Substitutions in a nanobody designed against a Chloroflexota N-acetyltransferase

The target is an N-acetyltransferase from a Chloroflexota bacterium: MLPIEYPFVSSSELHLGANDSITRDESFFHQGDPIMAYELETRRALLRNITLDDAQEYYDQIWSQPDVMRYLPGGAPRVREQTETYINYFSNHWATHGFGLWGVVIKETSKFVGHCGIQIIQETQEIEVAYAFGKDYWGQGLGSETAHASLRFGFEELGLERIIAIAVPENMASRRIMEKNGMKYQGEKRMVGFDLSYYVLMRHEFVPNNEPYLLRKL

The starting binder is a 121-residue nanobody: DVQLQESGGGSVQAGGSLTLSCTASGLIRAVVGYGWYRQAPGKERELIATIFSNGATIYKDSVQGRFIITRDNTGDNTKSTVTLQMNRLKPEDTAVYYCNTLRPVFFLMTWGQGTRVTVSS

Co-folded model of the target and the binder:
């Protein structure tokens, strides 16, 4: 992988197909074929790249909410401007690796409600499925639905052999989503300074369901 | 865990330059990004510059072309130093400047203590 030599631009003068400088038409990485983004539709949700236009709603749904943050290590609500850093990181991950976390939009209402997808854990180089949703959207099956589609993307489109998931042990809702998707508990693991419940799913163990799944390469 | 130590703040006349430094140590192999934020009196903290481990940089419009973020890992895998070169400083750049790190697992951030920059007319 070439080191990135171009600035990651988020100025008002540039935007990305995923709100990063690495879009097909305006990417600083444009030395050959542009890095393609994906969108994914499930029964209820559109999974699309998060852009800076989403920043306020993303902050309101997730990073400002104590009830959501209590189940993430570090626990405290974030400041609004950290949300831009997260969005820029997601865009950089997509540009660098061809996959990443999506924003989750409810198709019926067009409401942005959180994130879901797969990403690299820098410390271990393992690939995790990760998700978080605003509290009003808990208990509706949305997490299981979007996590399943994300796992399917990883195994089928990217050809991954192994995907993990982690959560603080008391996050029973997140762990139930992992279990509903066939992920197997492997014990507690110390990662990034926390003791986390650690789950694994191997490609040969993955059983795609019959739910709607429409993947588009952009 | 990650520890951050900032330095380089101070007072300067408008038009002058300052260089801020931030040294990160500890669990830096998990860090994928470093940022500089600032907080002017009576205002919210704002992101002004980011550098990712792959070298990509992002600047807020108000500092684009004047501030330069760089990262230096000179032969020591236990430390990383990030600098912010601030040129053509204006009174509105007066603020406390904070370095932070981004670790992607759970989007953890570690903050420095802040260093004060005063730009007089």
């Amino acid at each position: 992988m070439l080191p990135i030599e171009y600035p990651f631009v988020s100025s008002s003068e540039l935007h990305l197909g995923a709100n990063d400088s690495i879009t097909r038409d305006e990417s600083f990485f444009h030395q050959g074929d542009p890095i393609m983004a994906y969108e994914l539709e499930t029964r209820r949700a559109l999974l699309r790249n998060i852009t800076l236009d989403d920043a306020q709603e993303y902050y309101d749904q997730i990073w400002s909410q104590p009830d959501v943050m209590r189940y993430l290590p570090g626990g405290a609500p974030r400041v609004r401007e950290q949300t831009e850093t997260y969005i820029n990181y997601f865009s950089n991950h997509w540009a660098t690796h061809g996959f990443g976390l999506w924003g989750v939009v409810i198709k019926e209402t067009s409401k942005f409600v959180g994130h879901c997808g797969i990403q690299i854990i820098q410390e271990t180089q393992e690939i995790e499925v990760a998700y978080a949703f605003g509290k009003d959207y808990w208990g509706q099956g949305l997490g299981s639905e979007t996590a399943h589609a994300s796992l399917r993307f990883g195994f089928e489109e990217l050809g991954l052999e192994r995907i993990i998931a982690i959560a603080v042990p008391e996050n029973m809702a997140s762990r139930r989503i992992m279990e509903k998707n066939g992920m197997k508990y492997q014990g507690e693991k110390r990662m990034v300074g926390f003791d986390l419940s650690y789950y694994v799913l191997m490609r040969h163990e993955f059983v795609p369901n019959n739910e709607p799944y429409l993947l588009r390469k952009l | 865990d990650v520890q951050l130590q900032e330095s380089g703040g101070g007072s300067v006349q408008a038009g002058g330059s300052l260089t801020l430094s931030c040294t990160a140590s500890g669990l830096i192999r998990a860090v994928v990004g470093y940022g500089w934020y600032r907080q002017a009196p009576g205002k919210e903290r704002e992101l002004i510059a980011t550098i990712f481990s792959n070298g990509a940089t992002i600047y807020k419009d108000s500092v684009q072309g004047r501030f330069i973020i760089t990262r230096d890992n000179t032969g020591d895998n236990t430390k990383s130093t990030v600098t912010l070169q601030m040129n053509r400083l204006k009174p509105e750049d007066t603020a406390v400047y904070y370095c932070n790190t981004l670790r992607p697992v759970f989007f953890l951030m570690t903050w420095g203590q802040g260093t004060r920059v005063t730009v007089s007319s």

The target site has a helical face carrying E81, Q82, T85, Y86, N88, Y89 and N92. Beside it lie strands bearing Q119, I121, I166 and L196, and loops bearing L72, P73, Q122, E123 and V192. Numbering is sequential along each chain, not an antibody scheme. All structures and binding outcomes here are computed, not measured. Each design is made from the best design so far and compared with it.

We begin with F52->V and N54->V in the binder's CDR2. F52 lies against target F8, N88, Y89 and N92, while N54 hydrogen-bonds to N92 and T96. The modelled interface deteriorates sharply. The binder repositions, with V52 only grazing target T85 and V54 meeting E13. Losing both an aromatic surface and a polar anchor probably loosens its hold on the helix.

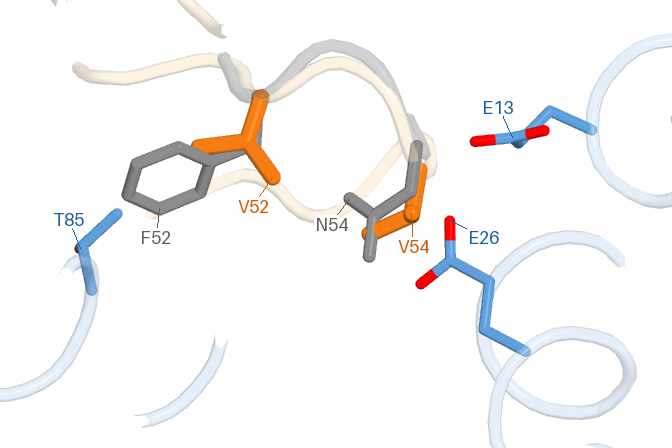
F52->V and N54->V near target E13, E26 and T85, with the old binder laid onto the new pose, old side chains gray, new ones orange and target residues blue. Throughout, dashed lines are the polar contacts of just the one model drawn; the text goes by what most predictions agree on, which may be fewer bonds.

V105->T changes a CDR3 residue that touches target I121 and V192. The substitution is predicted to be neutral, so valine stays. Threonine contacts I166 and V192, and its similar branched shape may explain why it is tolerated.

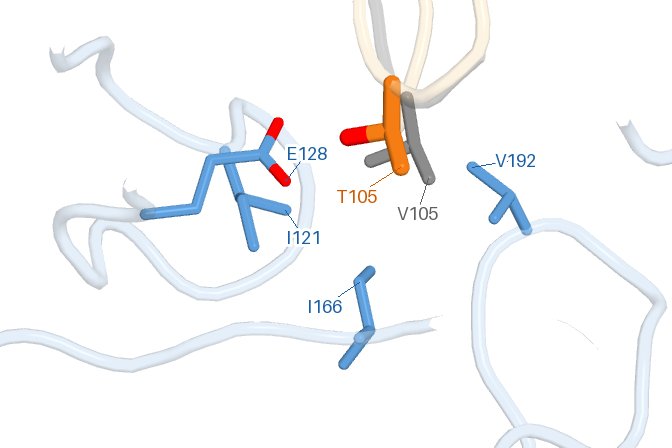
V105->T beside target I121, I166 and V192.

F106->Y adds a hydroxyl to a CDR3 ring resting against target L72, P73 and L196. This design ranks far worse. Tyrosine keeps those partners and gains a hydrogen bond to the backbone of target V168, so the local contacts do not explain the result. The binder does shift, and its R29 loses a salt bridge to target E123.

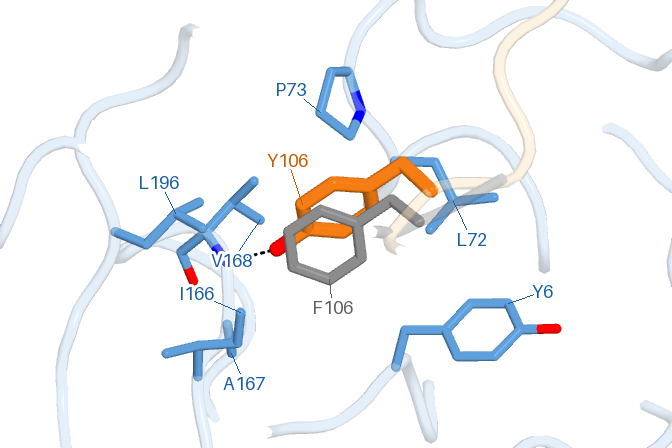
F106->Y among target L72, P73, V168 and L196.

Y59->W enlarges a CDR2 residue with no lasting target contact. The predicted effect is negative. Tryptophan finds no partner either, so the cost may be indirect: the binder moves, and its Y37 no longer lies against target E81.

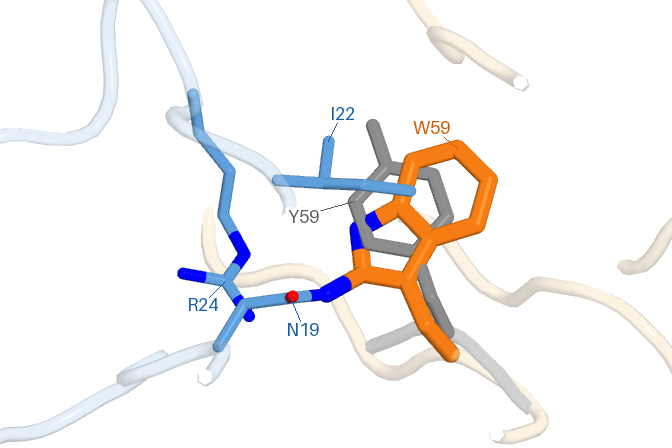
Y59->W with target N19, I22 and R24.

P104->S replaces a CDR3 proline that leans on target Y89. The modelled interface improves, and this becomes the best design so far. S104 hydrogen-bonds through its backbone to target Q119 and through its hydroxyl to the backbone of Q122, while binder V105 gains contact with target I166. Proline has neither a backbone NH nor a hydroxyl, so serine probably suits the polar groups along this strand better.

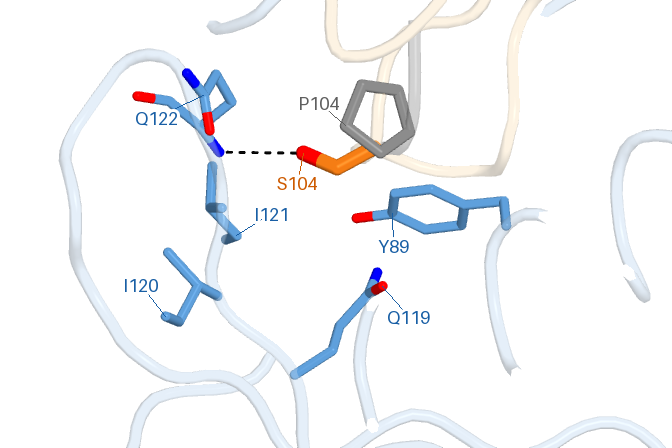
P104->S beside target Y89, Q119 and Q122.

In CDR2, A56->N alters a residue that just brushes target Y6 and N92. The design ranks about the same and is set aside. Asparagine hydrogen-bonds to N92, but at the rim such a bond may merely replace one to water.

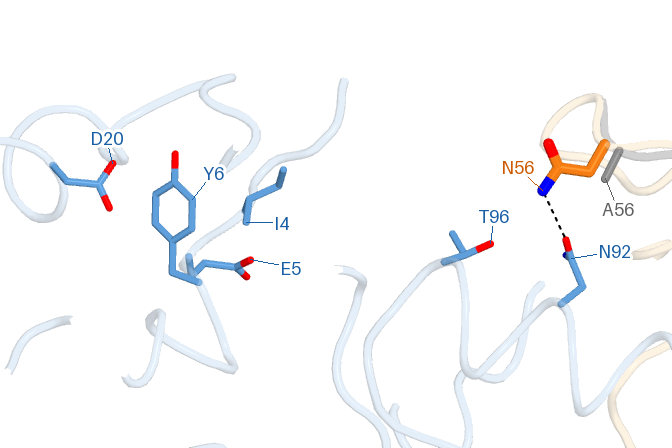
A56->N near target Y6, N92 and T96.

R103->G and F107->L come together in CDR3. R103 touches target V192, and F107 sits among W63, Y86, Y89, F90, L101 and Q119. The pair is predicted to be neutral and is not kept. Glycine makes no steady contact, while leucine retains the aromatic partners and adds a backbone hydrogen bond to Y86. A smaller hydrophobe apparently serves in this pocket, though opposing effects could be cancelling.

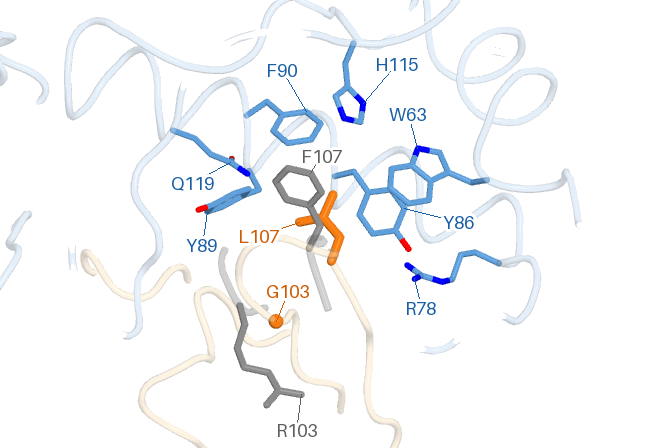
R103->G and F107->L with target W63, Y86, Y89 and F90.

R29->S and G33->L both fall in CDR1, where R29 now lies against target E123 and G33 has no steady partner. Together they are predicted to stabilize the complex, and both are carried forward. S29 only skims target Q122, but L33 reaches T85 and Y89, and binder Y37 gains a hydrogen bond to the backbone of target E81. Filling space against the helix is a plausible explanation, although neither substitution is tested alone.

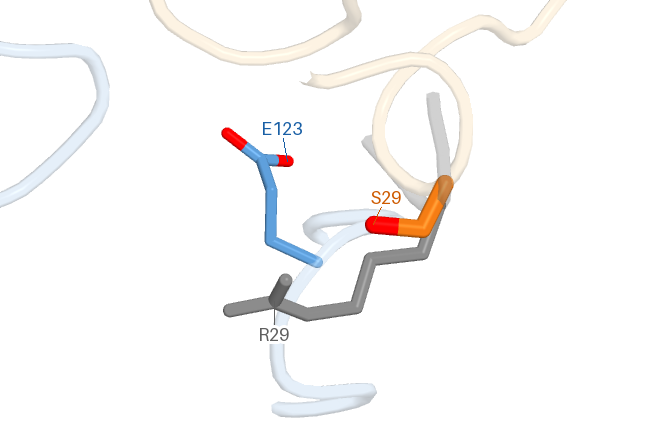
R29->S near target E123.

Y59->K puts a positive charge at the CDR2 position that lacks a steady partner. The ranking is essentially unchanged, and tyrosine stays. Lysine makes only glancing contact with target L2, P3 and E5, probably too little to matter.

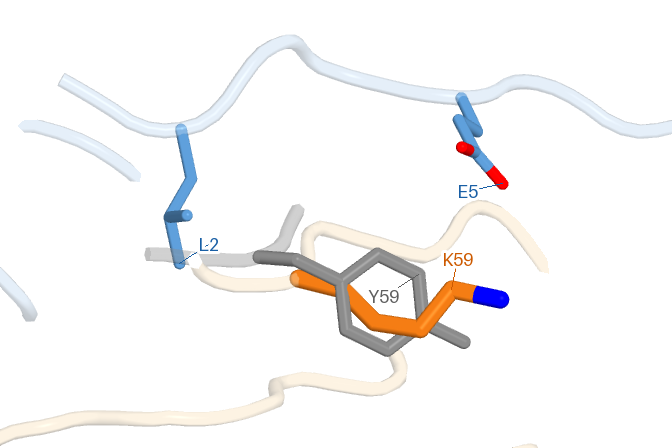
Y59->K near target L2 and E5.

F107->L returns, now with M109->F, also in CDR3. F107 occupies the pocket lined by target W63, Y86, Y89 and F90, and M109 lies along Q82, T85 and Y86. The predicted effect is positive, and both join the best design so far. L107 keeps the aromatic partners and makes a backbone hydrogen bond to target R78. F109 keeps methionine's partners, perhaps covering them better with its rigid ring. The earlier neutral pair containing L107 hints that F109 matters, without isolating it.

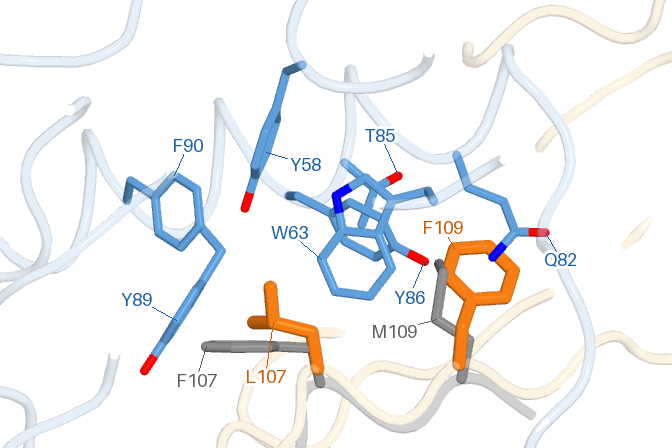
F107->L and M109->F against target W63, Q82, T85, Y86, Y89 and F90.

Next come L27->S in CDR1 and S104->F in CDR3. L27 touches target V192, and S104 by now hydrogen-bonds to Q119 and the backbones of I120 and Q122. The pair is predicted to be strongly deleterious. S27 loses contact, and F104 presses against target Y89 and the strand without serine's hydrogen bonds. Binder L108 also leaves target P73 and V192, suggesting that the bulky ring displaces the loop, though the loss of L27 may contribute.

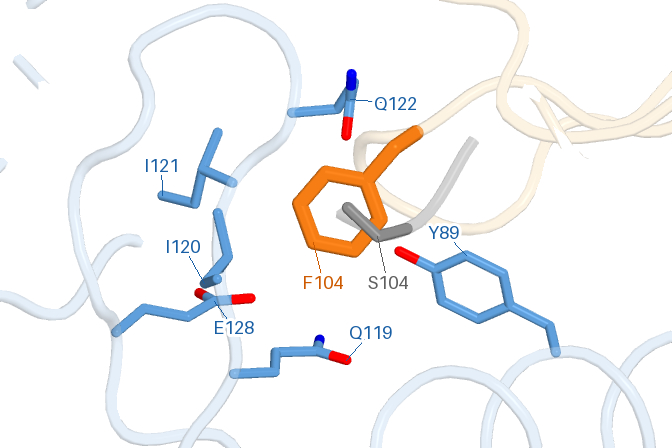
S104->F beside target Y89, Q119, I120, I121 and Q122.

S104->I and V105->I alter the hydrogen-bonding serine and the neighbouring valine, which contacts target I121, I166 and V192. The modelled interface deteriorates markedly. I105 keeps those partners and adds M191, while I104 makes only nonpolar contact with Y89, Q119 and I121. Again the likely cost is covering the strand's polar groups without bonding to them, although crowding at 105 is also possible.

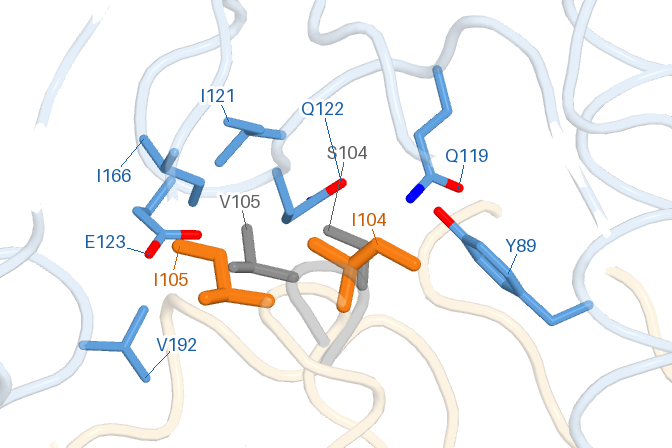
S104->I and V105->I with target Y89, Q119, I121, I166 and V192.

A30->D and S104->D introduce acids. A30, in CDR1, lightly touches target Q122, E123 and V192, while S104 bonds along the strand. The design ranks worse. D104 keeps the bond to the Q122 backbone but loses those to Q119 and I120, and D30 sits close to the negative E123. Charge repulsion and lost bonds probably outweigh the new hydrogen bonds that other binder residues make to target Q122.

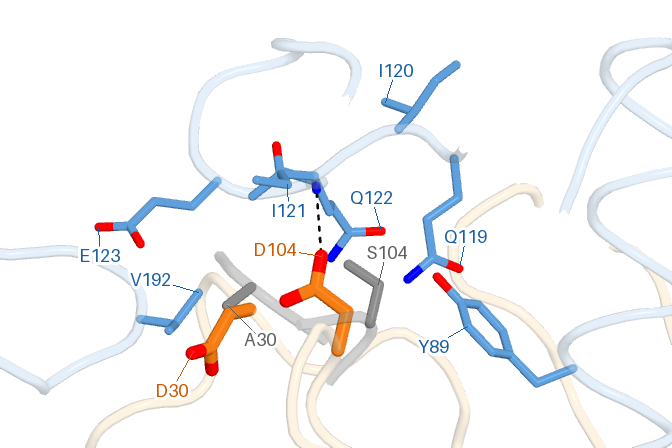
A30->D and S104->D near target Q119, I120, Q122 and E123.

L27->F is paired with F106->G. L27 rests on target V192, and F106 now spans L72, P73, I166, A167 and L196. These substitutions are predicted to destabilize the complex severely. F27 adds contact with target E123, but G106 offers only a backbone hydrogen bond to R78. Vacating the hydrophobic patch and making CDR3 more flexible are the likeliest causes.

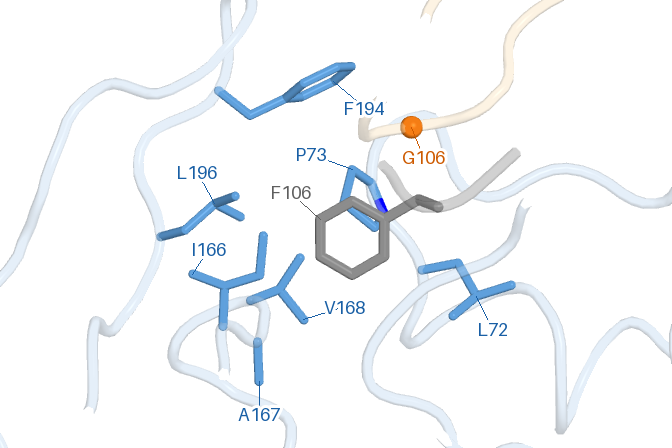
F106->G with target L72, P73, I166, A167 and L196.

L33->A trims the leucine lying on target T85 and Y89, and V105->F enlarges the valine against I121, I166 and V192. The predicted effect is strongly negative. A33 no longer reaches the helix. F105 trades I121 for M191, F194 and L196, while binder S104 and L107 lose their bonds to target I120 and R78, respectively. Either a gap at 33 or crowding at 105 could be responsible.

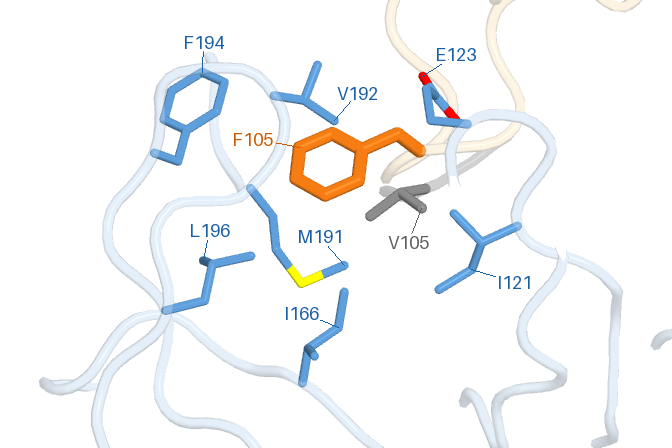
V105->F among target I121, I166, M191, V192, F194 and L196.

N54->R and F106->L replace the asparagine bonded to target T96 and the ring on the hydrophobic patch. The modelled interface deteriorates. Arginine scarcely reaches T96, and leucine keeps L72, P73 and L196 but not I166 or A167. Both substitutions seem to give something up, and a new salt bridge from binder K60 to target E81 does not compensate.

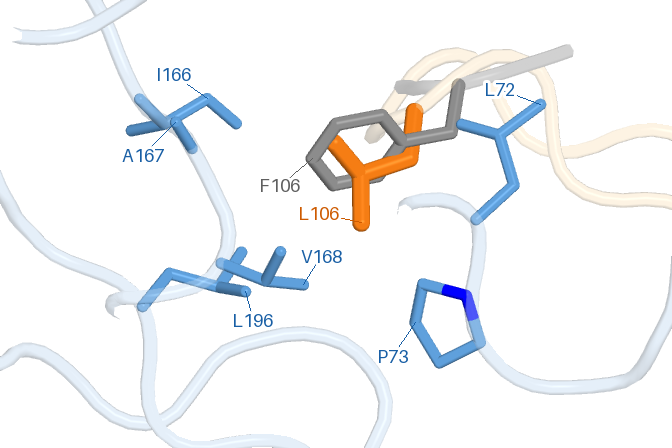
F106->L with target L72, P73, I166, A167 and L196.

V105->T and F106->W change the adjacent CDR3 residues that together cover target L72, P73, I121, I166, A167, V192 and L196. This design ranks much worse. T105 keeps only faint contacts, W106 leaves L72 and A167 for V192 and F194, and binder S104 loses its bonds to target Q119 and I120. Since threonine alone was neutral in an earlier background, the oversized tryptophan is the stronger suspect.

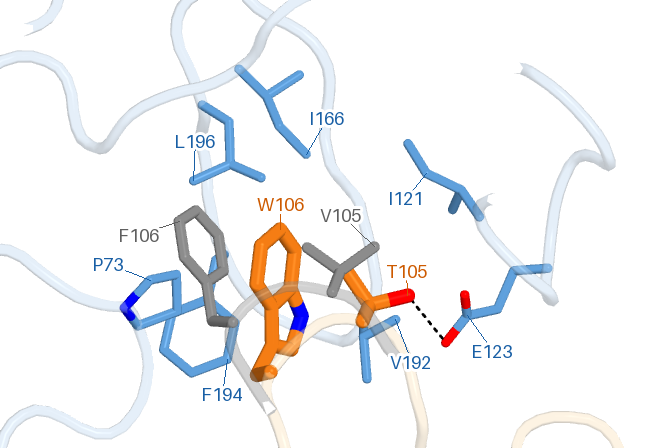
V105->T and F106->W with target P73, I121, I166, V192, F194 and L196.

The best design overall carries R29->S, G33->L, P104->S, F107->L and M109->F. It ranks far better than the start, and its predicted interface is confident: DVQLQESGGGSVQAGGSLTLSCTASGLISAVVLYGWYRQAPGKERELIATIFSNGATIYKDSVQGRFIITRDNTGDNTKSTVTLQMNRLKPEDTAVYYCNTLRSVFLLFTWGQGTRVTVSS

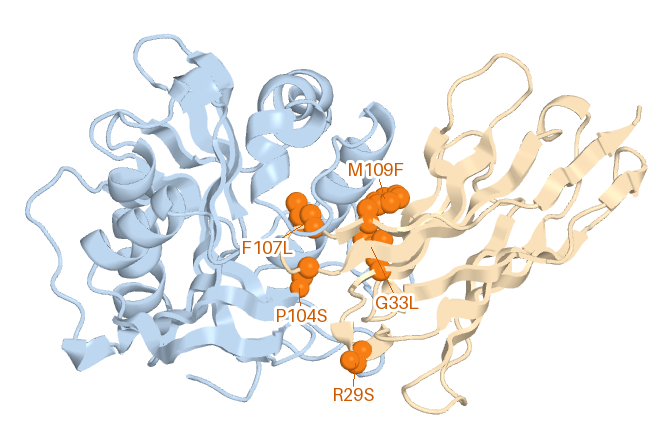
The final complex, with the target pale blue, the binder pale orange and side chains that differ from the start as orange spheres.

For this target, the predictions favor a largely hydrophobic CDR3 with a small polar anchor. Serine at binder position 104, the only substitution predicted to be beneficial on its own, bonds to the target's Q119 to Q122 stretch. Binder position 105 suits a compact branched side chain against target I121, I166 and V192. Position 106 favors phenylalanine on the L72, P73 and L196 patch, and every design replacing it ranks lower. Leucine at 107 fits the aromatic pocket around target W63 and F90, in combination with phenylalanine at 109 against Q82, T85 and Y86.

Along the helix, the favored binder has leucine at 33 against target T85 and Y89, and keeps F52 against N88 and N92, with N54 bonded to T96. The predictions argue against bulky hydrophobes at binder position 104, aromatic bulk at 105, tryptophan at 59 and an acid near target E123, though most of that evidence comes from paired substitutions. Extra contacts at the rim, as at binder positions 56 and 59, bring no predicted gain.